User: The target is the secretion system C-terminal sorting domain-containing protein from Aquimarina.

Target sequence: MKTHLTLVLVVFLYTVSFANDSFKNIVLVSSENKNITLDYFGFESIETSLIIKDRSNIVLFNETAKKPDLLQQKFSLNELNGDMFIIRIENKYKSIEATYKYDGETAMAQGHPNEIFKPIFIKKEKEVLLYVLNSLQRKVVIDIVDEYGNTLVSKIVSSKSVIKKLFDFSSFTSKAKIRVSNGEYFVQEFNF

Starting minibinder sequence: MIKKIKMDALKIYDDDDDEIIYVYKFTLTNKDGKEFYLYFEFTANEEEKKLEELEDLFKELLK

Co-folded model of the target and the binder:
Amino acid sequence: MKTHLTLVLVVFLYTVSFANDSFKNIVLVSSENKNITLDYFGFESIETSLIIKDRSNIVLFNETAKKPDLLQQKFSLNELNGDMFIIRIENKYKSIEATYKYDGETAMAQGHPNEIFKPIFIKKEKEVLLYVLNSLQRKVVIDIVDEYGNTLVSKIVSSKSVIKKLFDFSSFTSKAKIRVSNGEYFVQEFNF
Amino acid sequence: MIKKIKMDALKIYDDDDDEIIYVYKFTLTNKDGKEFYLYFEFTANEEEKKLEELEDLFKELLK
Repeated sequence: MKTHLTLVLVVFLYTVSFANDSFKNIVLVSSENKNITLDYFGFESIETSLIIKDRSNIVLFNETAKKPDLLQQKFSLNELNGDMFIIRIENKYKSIEATYKYDGETAMAQGHPNEIFKPIFIKKEKEVLLYVLNSLQRKVVIDIVDEYGNTLVSKIVSSKSVIKKLFDFSSFTSKAKIRVSNGEYFVQEFNF
Repeated sequence: MIKKIKMDALKIYDDDDDEIIYVYKFTLTNKDGKEFYLYFEFTANEEEKKLEELEDLFKELLK
């Protein structure tokens, strides 16, 4: 007898979607005398990471908090290598990344923020539903990897705005994982 | 000589295309306890026939 996982997925996705906000409504950046003040207006009940990187993707700052005490984070640019830095806000639903340039007095946003939604894994008994919002139709790689690092299957999806796959492992007792990646933007794994 | 064969099976459904992929991992253990792994991916159209052929082969390996 087949299960009706489609209804469960739709209800779950509606609840998850209500938790997401855009970058411009979440982060204000101001600067004074090589100090940056970041005002974060985020999700108070959702664990959130603030990550600051240089242009070479070297992490300069990485803090995770569940509460808006990330709202007023101050840090110094004295150890910044160059004049560019990247601010990333990340929770369980998505990551938003924006590039800034410091000219000695101000930090100015460069271009548009890059918003990437994370894969969602919903487990029920011996089944896992994978849902990926891929509105820009970027390349998404879905791998099944065993406990020794061997890839059992690799699927590439690039032409769909919504990726939906059901994995039935009711007859799979060895340890393995579902690995979902989108280049440098995310790598998410589900162990089964 | 193969002493034991374990089968792991994973079924992957694509809701948009009604596509089903069958993924099998077989763990073969010899008399010394050394393990060997075989991996197969079958489409729905070929899975039943190919699995039957593998099972017949594995019966011969266990003799």

All structures and binding outcomes here come from computational prediction, not measurement.

What does p.Lys6Asp do in the binder's first strand?

Reply: The modelled interface deteriorates. Binder Lys6 hydrogen-bonds to Thr173 and Ser174 in a target loop, whereas Asp6 makes no lasting contact, probably because it is too short to reach them. The starting design remains the parent, the best design so far.

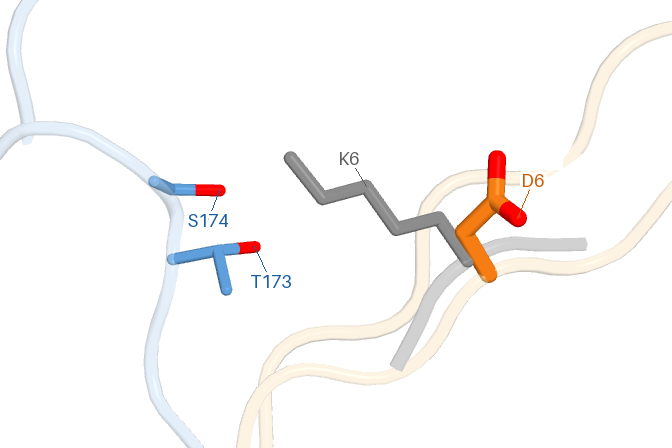
Binder p.Lys6Asp is shown near target Thr173 and Ser174, with the old side chain gray, the new one orange and target residues blue. Only one of the repeated predictions is pictured each time, with dashes for its possible hydrogen bonds; only those that persist from model to model count as bonds in the text.

User: What about p.Tyr13Thr, p.Tyr37Phe, p.Tyr39Ile and p.Lys59Glu together?

Reply: The modelled interface improves, and this variant becomes the parent. In the first strand, Thr13 keeps the backbone hydrogen bond to target Leu166 but gives up tyrosine's packing there. In the third strand, Phe37 still lies against target Tyr148, without the hydrogen bond. Ile39 keeps touching target Leu152 but loses the bonds to Asp146 and Asn150. Binder position 59, in the helix, stays out of contact.

These losses do not explain the gain. Threonine and isoleucine generally suit strands, which may help, but no single substitution can be credited.

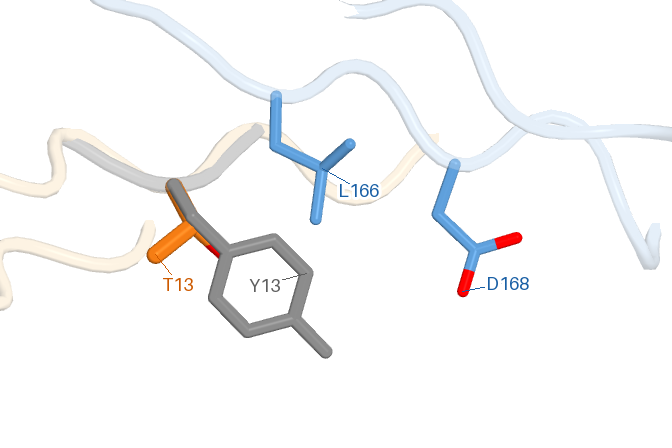
Binder p.Tyr13Thr is shown with target Leu166 and Asp168.

User: How does p.Asp8Ser fare on this parent?

Reply: It makes the modelled interface deteriorate, so it is dropped. Asp8, in the binder's first strand, rests against target Phe172 and hydrogen-bonds to Thr173 and Ser174, including their backbone. Ser8 keeps Phe172 and Thr173 but misses Ser174, and binder Lys6 loses its bonds too. A lone hydroxyl apparently cannot organize this network as a carboxylate does.

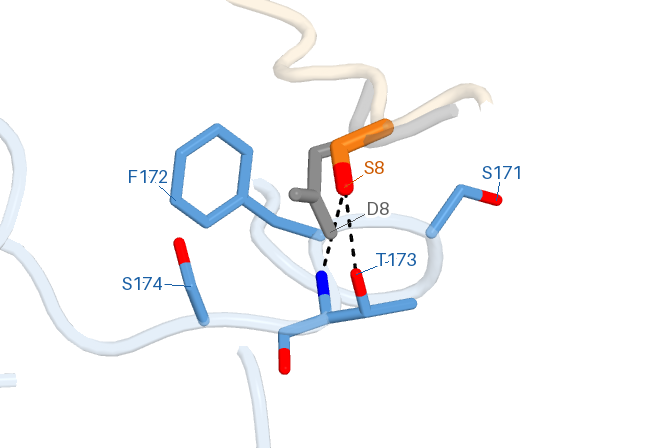
Binder p.Asp8Ser is shown beside target Ser171, Phe172, Thr173 and Ser174.

User: And p.Ala9Tyr, next along the strand?

Reply: The modelled interface deteriorates, and the parent stays. Tyr9 retains alanine's backbone bond to target Ser171 and adds packing and another hydrogen bond there. However, binder Lys6 and Asp8 lose bonds to target Ser174, and binder Leu10 slips off target Phe167. The ring may gain local contact by displacing its neighbors.

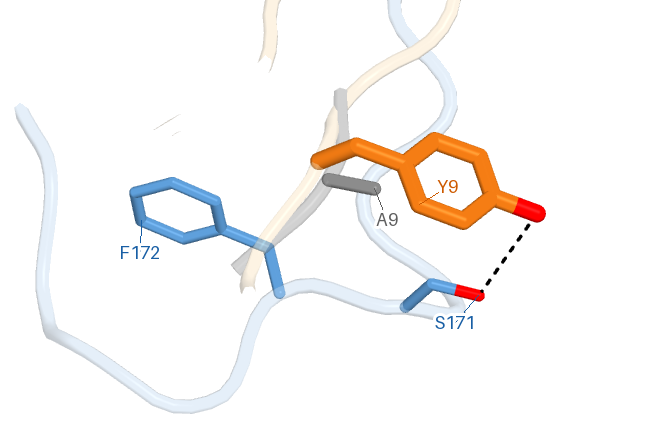
Binder p.Ala9Tyr is shown with target Ser171 and Phe172.

User: Suppose p.Ala9Tyr comes with p.Leu10Ile, p.Lys25Glu and p.Glu52Lys?

Reply: The modelled interface holds about level, and the parent is kept. Tyr9 engages target Ser171 as before. Binder Leu10 touches target Ile144, Phe167, Asp168, Phe169 and Phe172, while Ile10 reaches only Phe169 and Phe172. In the second strand, Glu25 replaces lysine's salt bridge to target Asp146 with a nearby like charge. Helix position 52 makes no steady contact either way. Binder Asp8 and Phe37 gain some packing, but the contacts do not clearly explain why the losses are tolerated.

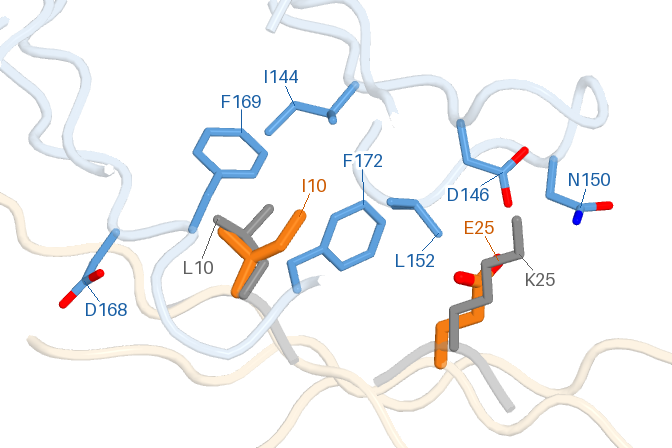
Binder p.Leu10Ile and p.Lys25Glu are shown with target residues including Ile144, Asp146, Phe169 and Phe172.

User: What happens with p.Leu10Tyr alone?

Reply: The modelled interface deteriorates sharply, with no reliable placement of the binder, so leucine stays. It occupies a largely hydrophobic patch formed by target Ile144, Phe167, Phe169 and Phe172. Tyrosine's larger ring and polar hydroxyl plausibly fit badly there.

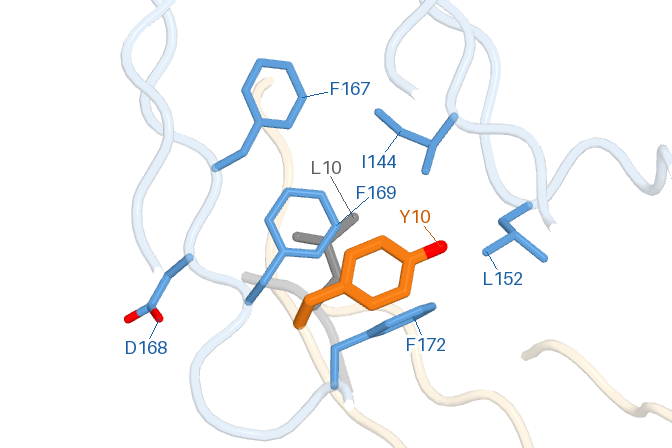
Binder p.Leu10Tyr is overlaid on the parent's pose near target Ile144, Phe167, Phe169 and Phe172.

User: What about p.Asp15Leu, in the loop after the first strand?

Reply: Here the modelled interface improves, and the variant becomes the parent. Binder Asp15 touches target Lys164 and forms a salt bridge with it. Leu15 gives up that bridge but makes a backbone hydrogen bond to Lys164 and nestles against both Lys164 and Leu166. Extending the strand pairing while covering nonpolar surface seems worth more than the charge pair.

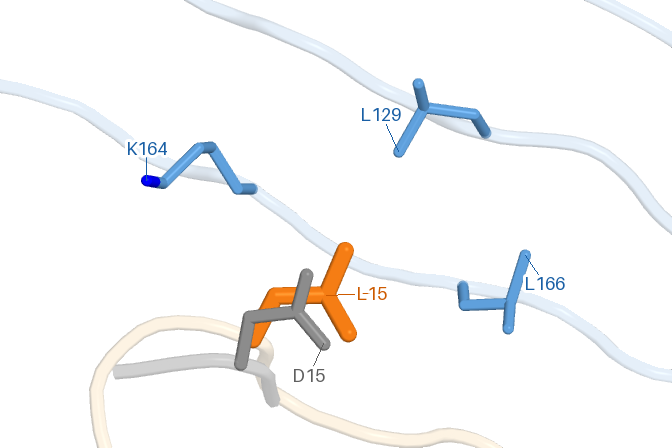
Binder p.Asp15Leu is shown with target Leu129, Lys164 and Leu166.

User: How does p.Glu35Leu do in the third strand?

Reply: The modelled interface is essentially unchanged, so the substitution is not carried forward. Binder Glu35 only grazes target Tyr148. Leu35 packs against it, and binder Phe37 and Ile39 gain contact with target Asn150. This extra packing may be too peripheral to matter.

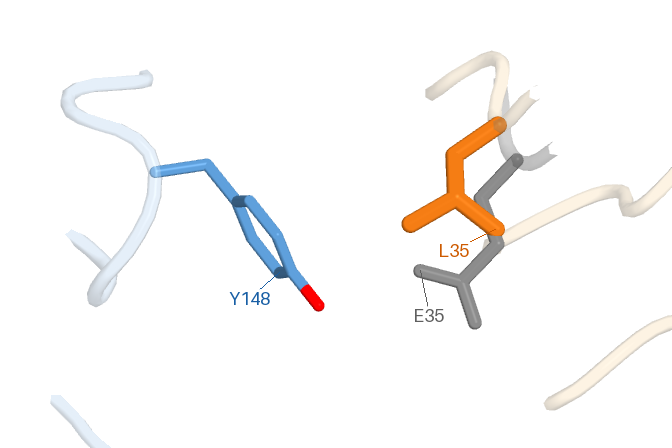
Binder p.Glu35Leu is shown beside target Tyr148.

User: And p.Glu35Leu combined with p.Lys6Glu, p.Leu10Ile and p.Lys25Phe?

Reply: A large deterioration of the modelled interface follows, with no dependable pose, and the parent stands. The substitutions remove binder Lys6, which bonds to target Thr173 and Ser174, and binder Lys25, which pairs with target Asp146. They also reshape the hydrophobic contact at position 10. Leu35 is neutral alone and Ile10 is tolerated in another combination, so the lysine replacements or accumulated losses may be responsible.

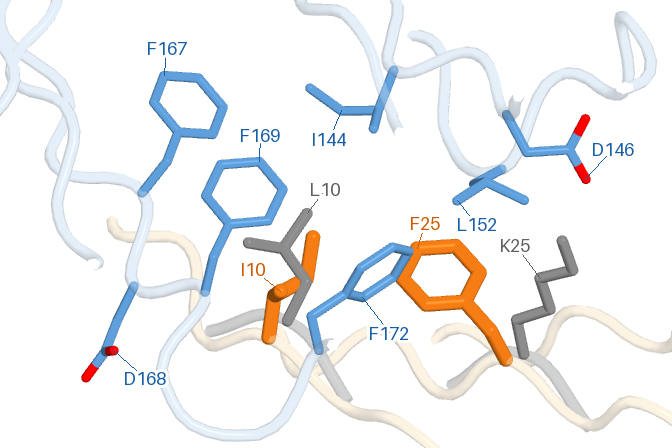
Binder p.Leu10Ile and p.Lys25Phe are overlaid on the parent's pose near target Ile144, Asp146, Leu152 and Phe167.

User: What does p.Asp8Ala do?

Reply: The modelled interface deteriorates, so aspartate stays. Ala8 still touches target Phe172 but has no side-chain group to bond with Thr173 or Ser174. As with serine, binder Lys6 loses its bonds and binder Leu10 leaves Phe172, which a new backbone bond from Ala9 does not offset. This again suggests that the carboxylate holds the region together.

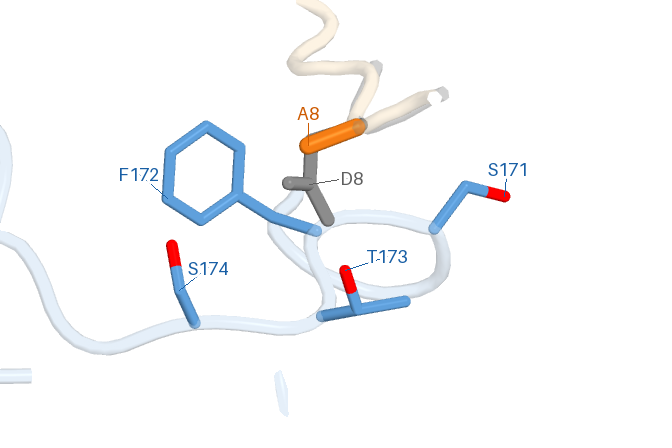
Binder p.Asp8Ala is shown with target Ser171, Phe172, Thr173 and Ser174.

User: How about p.Ile12Lys, p.Lys25Leu, p.Phe37Leu and p.Glu41Arg?

Reply: The modelled interface deteriorates severely, leaving no trustworthy pose, and none is kept. In the parent, Ile12 lies against target Phe167 and Phe37 against target Tyr148, while Lys25 and third-strand Glu41 form salt bridges with target Asp146 and Lys155. The variant removes both charge pairs and puts a charge at a hydrophobic contact. Either could be costly, but their effects cannot be separated.

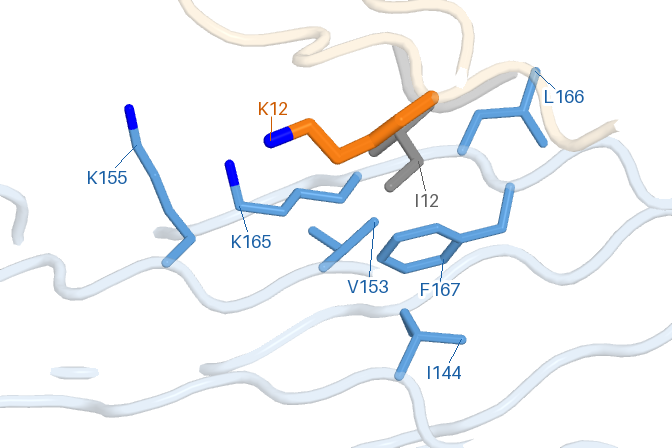
Binder p.Ile12Lys is shown near target Ile144, Val153, Lys155 and Phe167.

User: What follows from p.Ala9Leu, p.Ile12Val, p.Asp17Gly and p.Glu41Pro?

Reply: The modelled interface deteriorates, and the parent is retained. Leu9 keeps the backbone bond to target Ser171, and Val12 still touches target Phe167. Gly17, in a binder loop, loses a marginal contact with target Lys160. Pro41 loses the salt bridge to target Lys155 and may distort its strand. Bonds to target Ser174 also disappear, as with Tyr9, though no one substitution can be blamed.

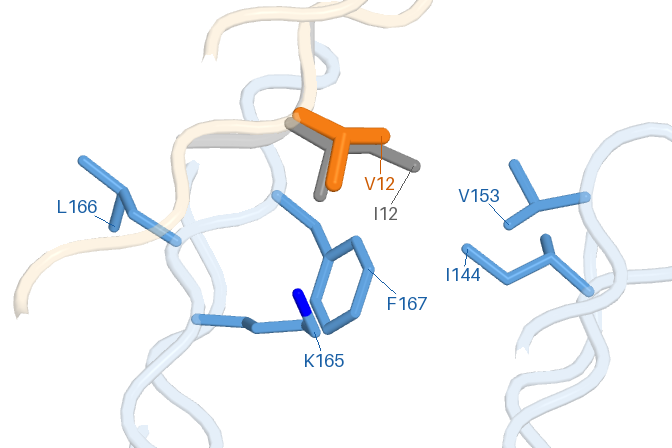
Binder p.Ile12Val is shown with target Ile144, Val153 and Phe167.

User: And p.Asp8Glu, p.Ala9Pro, p.Asp17Gly and p.Glu41Val?

Reply: This time the modelled interface deteriorates greatly, and the variant is set aside. Glu8 preserves aspartate's contacts. Pro9 touches target Ser171 but loses the backbone bond, consistent with proline lacking an amide hydrogen. Gly17 again makes no steady contact, and Val41 trades the salt bridge for packing against target Val153. Disrupted strand pairing is a plausible cause, though it is not isolated.

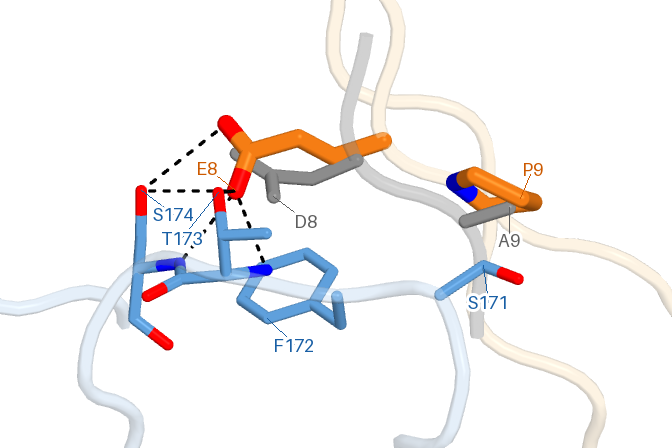
Binder p.Asp8Glu and p.Ala9Pro are shown beside target Ser171, Phe172, Thr173 and Ser174.

User: What about p.Lys6Gln, p.Met7Tyr, p.Leu15Tyr and p.Glu41Arg?

Reply: The modelled interface deteriorates, so the parent stays. Gln6 loses the bonds to target Thr173 and Ser174, and Tyr7 loses methionine's faint contact with target Ser171. Tyr15 keeps leucine's contacts. Arg41 bonds to the backbone of target Thr151 and Leu152 instead of pairing with Lys155. The losses at binder positions 6 and 41 look the likelier causes.

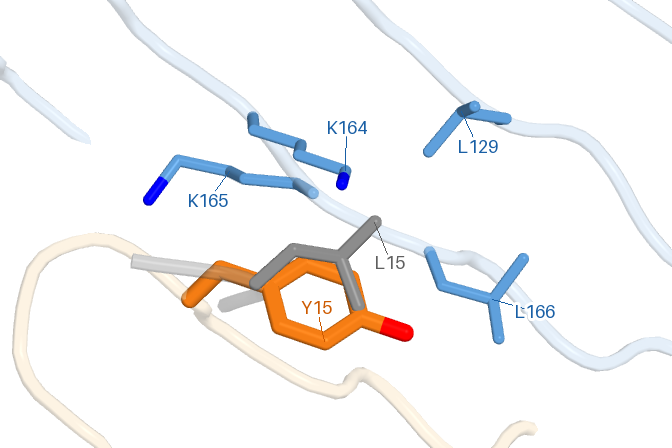
Binder p.Leu15Tyr is shown with target Leu129, Lys164, Lys165 and Leu166.

User: What does p.Met1Gly do?

Reply: It leaves the modelled interface about the same, and the parent is kept. Neither residue makes steady target contact from the binder's N-terminus, which probably explains the indifference.

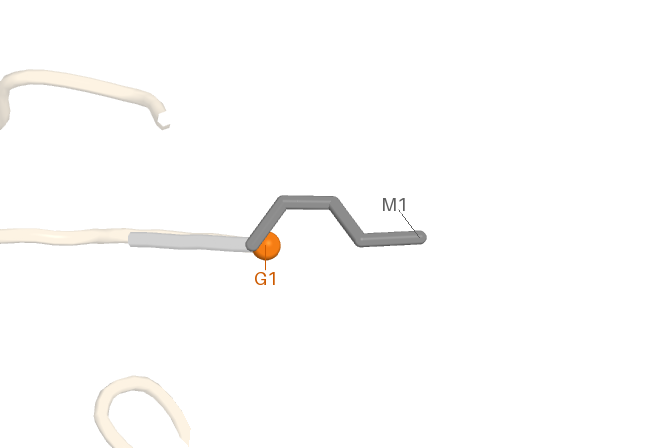
Binder p.Met1Gly is shown, with no target residue close enough to draw.

User: Which design is best overall, and what does this target want?

Reply: The best carries p.Tyr13Thr, p.Asp15Leu, p.Tyr37Phe, p.Tyr39Ile and p.Lys59Glu. Its modelled interface is confidently predicted and greatly improved over the start.

Final sequence: MIKKIKMDALKITDLDDDEIIYVYKFTLTNKDGKEFFLIFEFTANEEEKKLEELEDLFEELLK

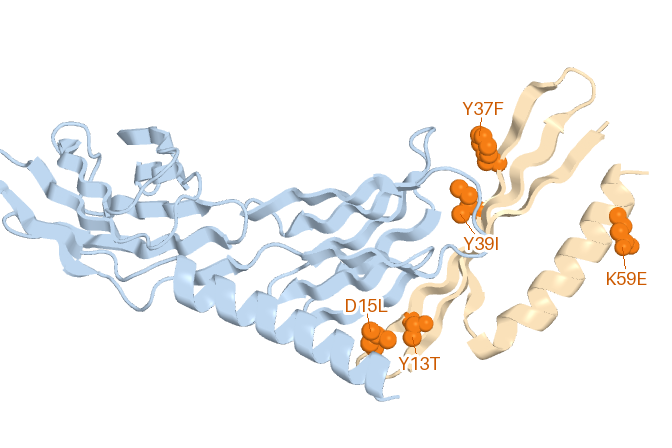
The final complex shows the target in pale blue, the binder in pale orange and side chains differing from the start as orange spheres.

The predictions favor a binder strand that pairs through positions 9, 11, 13 and 15 with the backbone of target Ser171, Asp168, Leu166 and Lys164. Along it, they favor leucine at 10 for the hydrophobic patch, a nonpolar residue at 12 against target Phe167, and leucine over aspartate at 15. Binder Lys6 and a carboxylate at 8 suit the target's Thr173 and Ser174 loop, with small Ala9 alongside.

On the binder's other strands, Val23, Phe37 and Ile39 cover target Val153, Tyr148 and Leu152. Binder Lys25 and Glu41 complement target Asp146 and Lys155, although neither is tested alone and Lys25 is replaceable in one combination.

The predictions disfavor aspartate at binder position 6, serine or alanine at 8, and tyrosine at 10 or, on its own, at 9. With less certainty, they also argue against proline in the contacting strands and a charge at 12.